Designing a minibinder for bacteriohemerythrin

The binder covers a largely helical surface of bacteriohemerythrin from Pseudomonadota, where aromatic, leucine and methionine side chains lie among charged ones. It has 63 residues and lays two helices across this patch.

Target sequence: MLICWKKELEIGNEMIDTQHRMLVLLLRKLHIAVVNKLEHKVIMGILLEIKKFTEFHFLSEENLMAELHYPELRQHEKIHSELLSQLNIFIAKINRQLESPEDILEVIHTWVANHVVSEDMKIAQFVRESQFRPIAEDCYALYLR

Starting binder: MMTREERLAEMEEALRAAVRIYRSVKRDFGLGDDDPDIKAFKKHLNVWRAVLRDNGRFPDFLD

Predicted complex (target, then binder):
């Protein structure tokens, strides 16, 4: 089934929601390539795009959490690290042709939905309750210290 | 624990990849510059660029 953006994935933060929509588009790109049996090289290129975008996305969330003084920042970072480790292992297995690209579609779809609904929603709730409004350049100051 | 220079390098590498991916997604799905998600995402990429520039890093990207 082709992955689509669903309203239940919206958490109410413009940056996070925008990046989640971009991630969903990348997952659709992968799905199309796998279903159409495109070359291994093409599928690996898209998987690496997904990996790199996920790294960017997680850094964006971590920077926001640091700016907000989000109390569960370190726990959320650990969750991100575990997800990236699993993604890296899956990509490596697909690259060695030990795992089907079709299997990673289902795994990633589940991870995106579960992480968004549970963990990223907590960040948005914290922002709403704190009434904090980060200034764009200031939101990275704590991360860079 | 990463040093400040390691964190800046990580941000620059991630931004470089994000810009390439942004352009790829925009092209592959035929999204215009006035698409709300494209506009919002470009805004966030520009925030990262400004942070990197203020810290002495000048990534060559974005139109």
């Amino acid at each position: 089934m082709l992955i689509c953006w669903k309203k239940e994935l919206e958490i109410g933060n413009e940056m996070i929601d925008t990046q989640h929509r971009m991630l969903v588009l990348l997952l659709r790109k992968l799905h199309i390539a796998v279903v159409n049996k495109l070359e291994h090289k093409v599928i690996m290129g898209i998987l690496l795009e997904i990996k790199k975008f996920t790294e960017f996305h997680f850094l964006s969330e971590e920077n926001l959490m640091a700016e907000l003084h989000y109390p569960e920042l370190r726990q959320h970072e650990k969750i991100h690290s575990e997800l990236l480790s699993q993604l890296n292992i899956f990509i490596a297995k697909i690259n060695r042709q030990l795992e089907s690209p079709e299997d990673i579609l289902e795994v990633i779809h589940t991870w995106v939905a579960n992480h968004v609904v549970s963990e990223d929603m907590k960040i948005a709730q914290f922002v709403r309750e704190s009434q904090f409004r980060p200034i764009a350049e200031d939101c990275y100051a704590l991360y860079l210290r | 624990m990463m040093t400040r220079e390691e964190r800046l390098a990580e941000m620059e590498e991630a931004l470089r990849a994000a810009v390439r991916i942004y352009r790829s997604v925009k092209r592959d799905f035929g999204l215009g510059d006035d698409d709300p998600d494209i506009k919002a995402f470009k805004k966030h990429l520009n925030v990262w660029r400004a942070v990197l520039r203020d810290n002495g890093r000048f990534p060559d990207f974005l139109d």

Nothing here is measured in a lab: every structure and every effect comes from computational prediction. Each candidate is made from, and compared with, the best design so far, called the reference. Residues belong to the binder unless marked as the target's.

What is your call on I21→V: keep, cut, or indifferent? Keep; predicted binding improves, and this becomes the reference. In helix 1, I21 touches target L26, E49, K52 and F53. Valine retains the hydrophobic partners and leaves the charged ones, so it may fit the nonpolar spot more neatly.

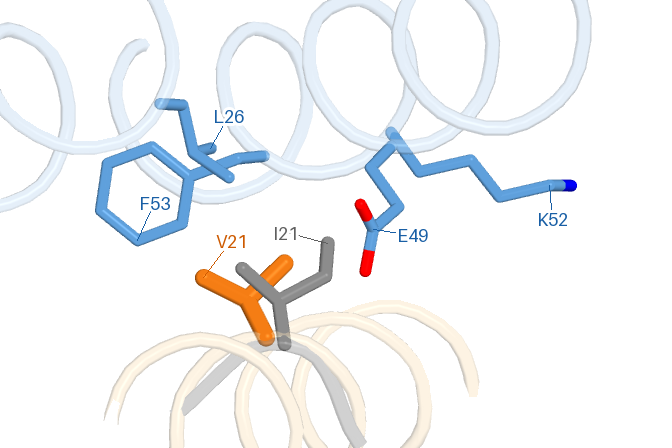
I21→V beside target L26, E49, K52 and F53, with the old side chain gray, the new orange and the target's residues blue. In every panel, a dashed line is a polar contact in that particular model; the description keeps to bonds found in a majority of the models.

Does W48→Y reduce binding to the target? Yes, the predicted loss is large. Tryptophan in helix 2 spans target F56, L59, S60 and Y140, hydrogen bonding to the last. Tyrosine reaches only the aromatic partners and loses that bond, suggesting that the broader ring matters.

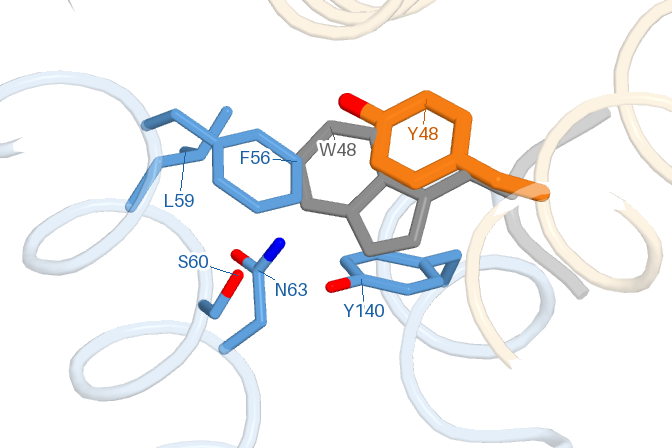
W48→Y with target F56, L59, S60 and Y140.

Is binding lower or higher after A18→F + N55→V? Much lower, by prediction. In helix 1, A18 rests against target F56, and phenylalanine also reaches target F53. Position 55 in helix 2 only grazes the target either way. Elsewhere, L8 leaves target L144 and E10 loses its hydrogen bond to target Y143. The bulky ring may shift the binder, though neither substitution is tested alone.

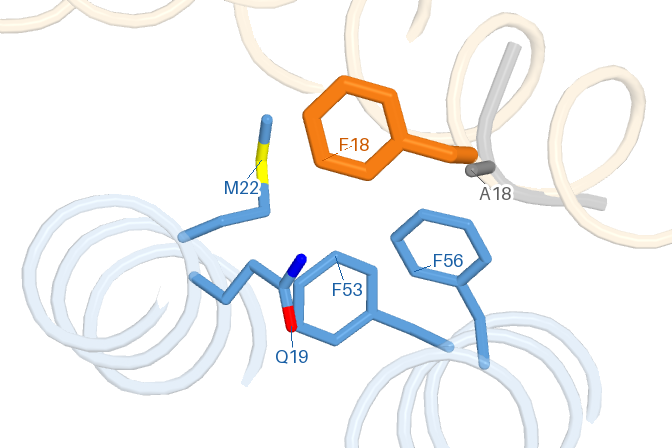
A18→F with target Q19, M22, F53 and F56.

What does V21→A + L45→I do to affinity? It lowers the computed affinity. Alanine still meets target L26 and F53, but position 45 in helix 2 loses its hold on target F56. Thinner packing at 21, altered branching at 45, or both could be responsible.

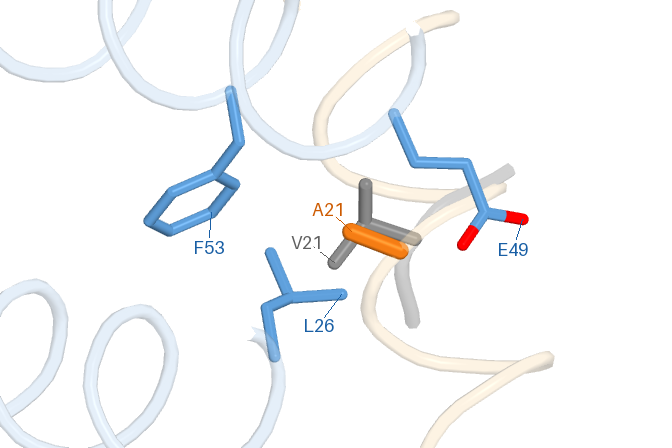
V21→A with target L26, E49 and F53.

Keep, cut, or indifferent for E10→W + F41→Y? Cut; modelled binding is far worse. In the reference, E10 in helix 1 touches target L59 and hydrogen bonds to target Y143, while F41 in helix 2 sits among target T18, M22, F53 and F56. The candidate cannot be placed reliably, so crowding by the larger side chains is only a guess.

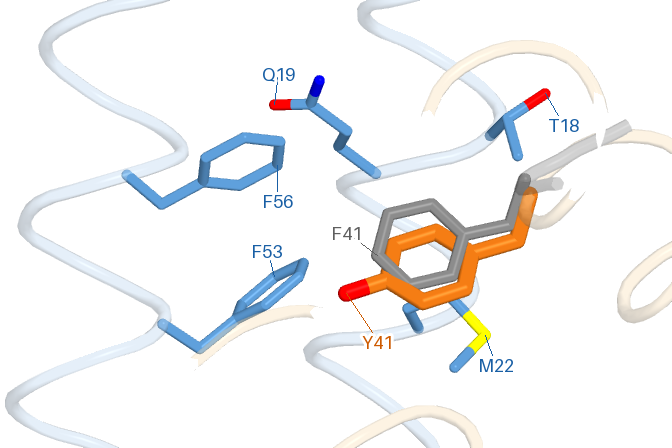
F41→Y with target T18, M22, F53 and F56.

Does L31→R weaken binding? Yes, predicted binding falls sharply. This loop leucine only brushes target L25, whereas arginine brings a positive charge near target R28. Repulsion is a plausible cause, and distant contacts also go, including that of V51 with target Y140.

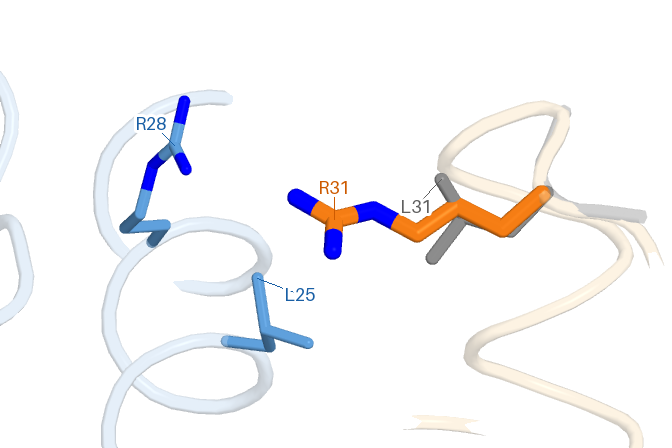
L31→R with target L25 and R28.

Is binding lower or higher after L8→K + K43→Q? It is predicted to be far lower. Position 8 in helix 1 still lies against target L144, now with a charged side chain. Glutamine at 43 in helix 2 gives up the salt bridge to target E14. Either change could hurt.

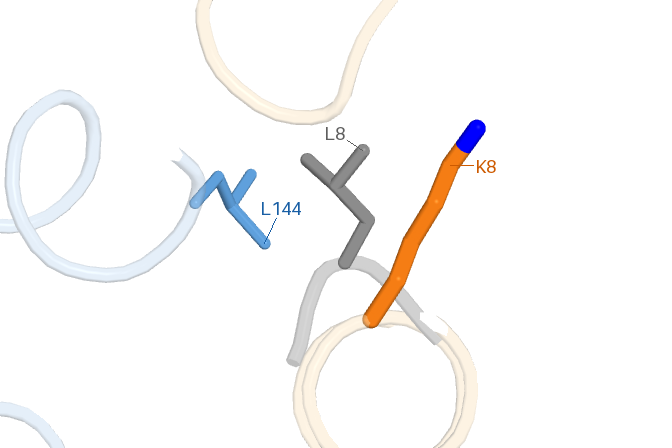
L8→K with target L144.

What does A14→F + A18→G do to affinity? It greatly lowers the expected affinity. Both helix 1 alanines face target F56 in the reference, and the candidate has no dependable bound arrangement. Phenylalanine may be too large, while glycine removes a methyl group and tends to loosen helices.

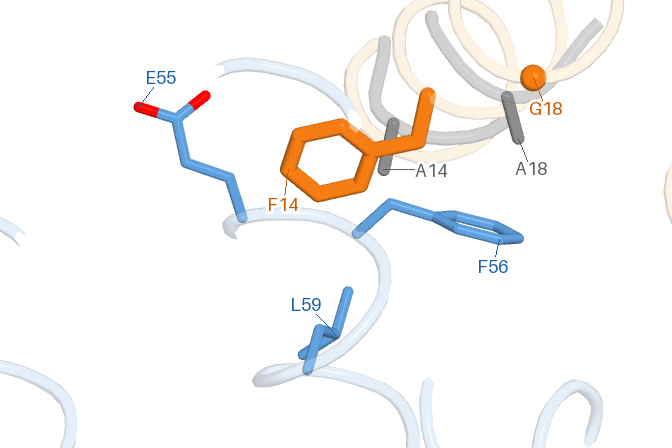
A14→F + A18→G with target E55, F56 and L59.

Your call on R27→W + F41→V: keep, cut, or indifferent? Cut; computed binding worsens greatly. Replacing R27 in helix 1 removes a positive charge near target K29, while valine may underfill the space F41 occupies by target M22 and F56. With the binder's placement uncertain, contacts cannot assign the loss.

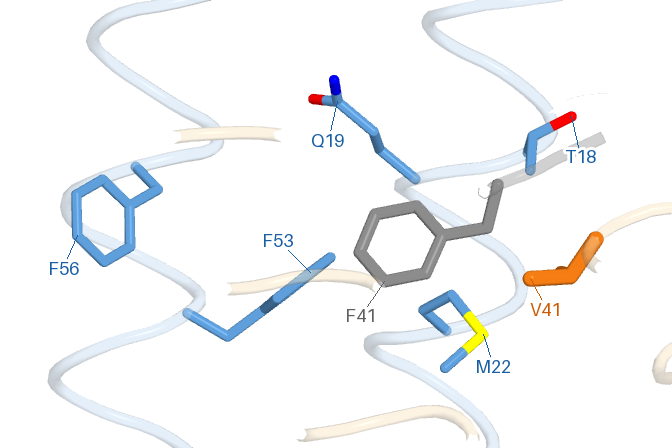
F41→V with target T18, M22, F53 and F56.

Does R7→E reduce binding? Yes, by a wide margin in the prediction. R7 in helix 1 lies along target Y143 and L144 and hydrogen bonds to the backbone of target Y143. No trustworthy placement emerges with glutamate, whose shorter, negative side chain probably cannot replace that reach and hydrogen donation.

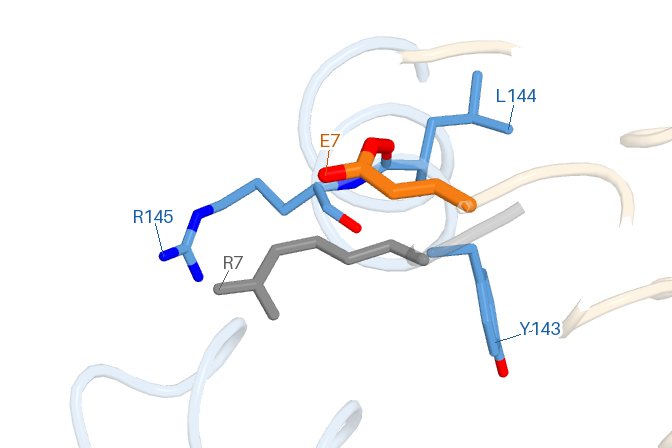
R7→E with target Y143, L144 and R145.

Is binding lower or higher after L31→V + A40→R? Modelled binding is lower. Arginine in helix 2 keeps alanine's contact with target T18 and adds a salt bridge to target E14. However, loop position 31 loses its faint touch on target L25, and V25 separates from target L25 and L26. The lost hydrophobic contact may outweigh the new charge pair.

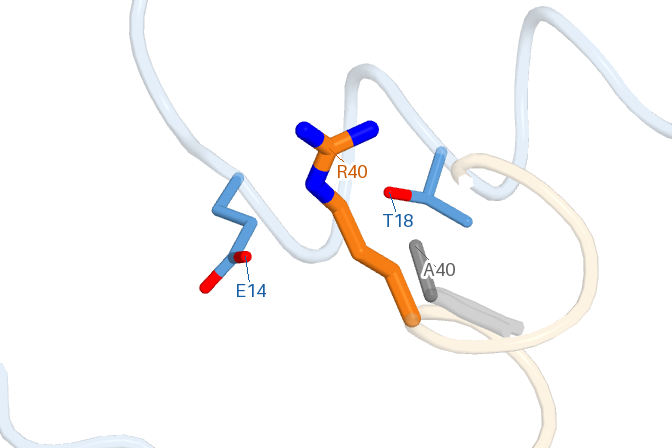
A40→R with target E14 and T18.

What does F29→Y + N55→Q do to affinity? Nothing meaningful; predicted affinity holds steady, and the reference still carries only I21→V. Tyrosine in helix 1 preserves the ring's contacts with target L25, R28 and K29 and adds hydrogen bonding to the target backbone. Q55 settles against target L144. The contacts do not explain why these additions bring no gain.

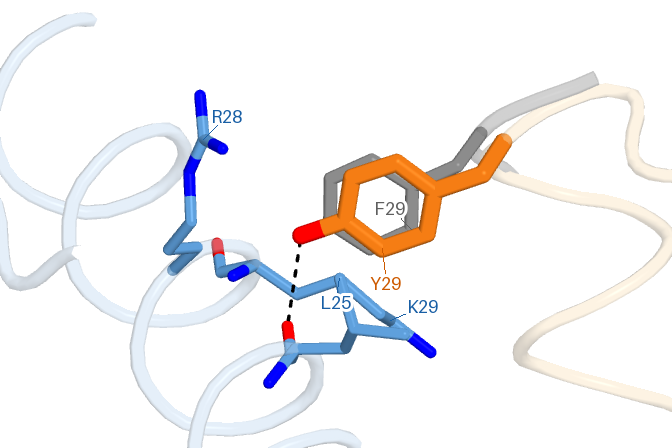
F29→Y with target L25, R28 and K29.

Keep, cut, or indifferent for H44→Q + V47→P? Keep; computed binding improves, and both helix 2 substitutions enter the reference. H44 touches target E14, M15 and T18. Glutamine leaves the first but hydrogen bonds to target T18, Q19 and the M15 backbone, which may suit this partly polar spot. Position 47 trades target A136 for target Y140. Salt bridges to target E14 and R21 lapse, and the gain cannot be credited to either substitution alone.

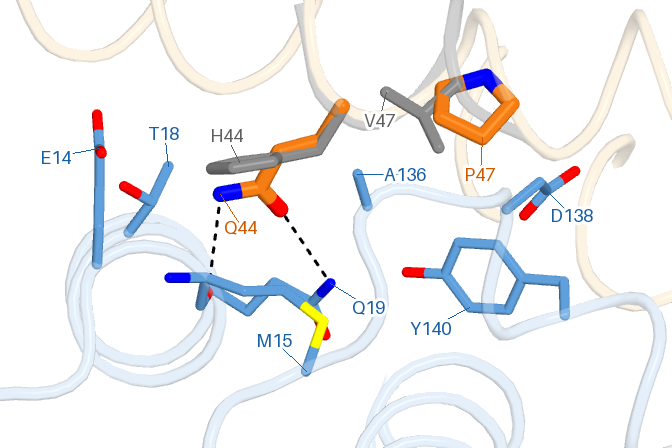
H44→Q + V47→P with target M15, T18, Q19, A136 and Y140.

Does I38→M + F41→L reduce binding? No, predicted binding increases, and this pair is carried forward too. In helix 2, methionine maintains the contact with target M22. Leucine holds target M22 and F56 while releasing target T18, Q19 and F53, and D37 regains its salt bridge to target R21. Together, these flexible hydrophobic side chains may seat the helix better.

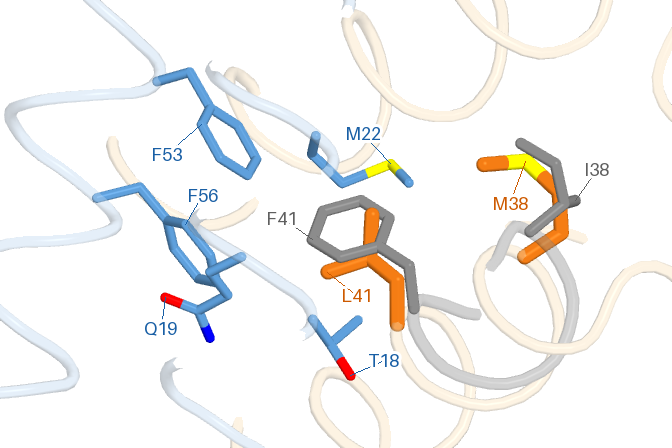
I38→M + F41→L with target T18, Q19, M22, F53 and F56.

Is binding lower or higher after A40→V + P47→Y? Lower, by prediction. Valine keeps target T18 and adds target E14, but tyrosine only skims target Y140, where proline sits snugly. R7, E10 and M11 also lose interactions with target Y143, so the added bulk may disturb that end of the interface.

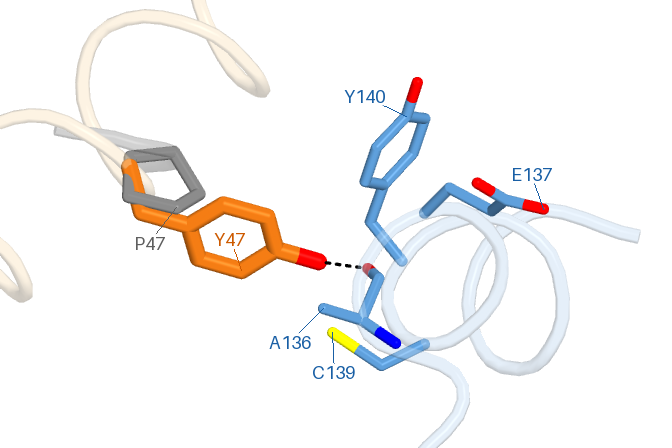
P47→Y with target A136, E137, C139 and Y140.

What does R7→Q do to affinity? It lowers modelled affinity steeply. Glutamine keeps none of arginine's steady contacts with target Y143 and L144, and E10 loses its hydrogen bond to target Y143. Since neutral and negative replacements both fare badly, arginine's length or charged tip probably matters.

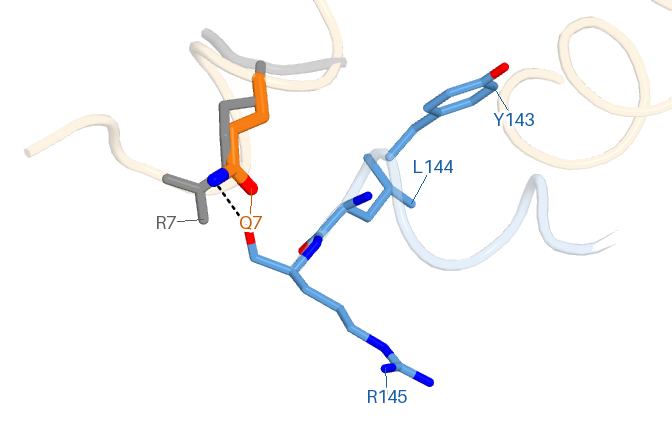
R7→Q with target Y143, L144 and R145.

The best design overall carries I21→V + I38→M + F41→L + H44→Q + V47→P. It is predicted to bind far better than the start, with a confidently modelled interface.

Final binder: MMTREERLAEMEEALRAAVRVYRSVKRDFGLGDDDPDMKALKKQLNPWRAVLRDNGRFPDFLD

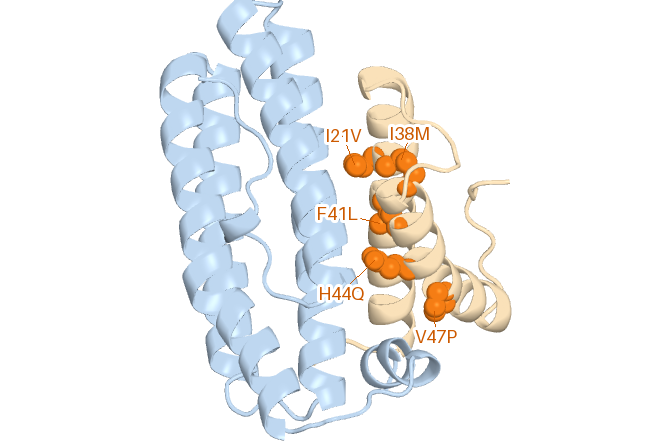
The whole final complex, with the target pale blue, the binder pale orange and side chains that differ from the start as orange spheres.

The predictions favor a closely fitted hydrophobic face around target F56, built from A14, A18, L41, L45 and W48, with M38 against target M22. The clearest evidence supports a broad tryptophan at 48, a compact valine at 21 beside target L26 and F53, and arginine at 7 along target Y143 and L144. Paired substitutions give less certain support to alanine at 14 and 18, flexible nonpolar residues at 38 and 41, and a hydrogen-bonding glutamine at 44 together with proline at 47.

They disfavor a positive charge at 31 near target R28 and, on paired evidence, aromatic bulk at 10, 14, 18 or 47, larger residues at 40, and lysine at 8 combined with glutamine at 43. An extra salt bridge or hydrogen bond does not ensure better predicted binding, so weigh each against what changes across the rest of the interface.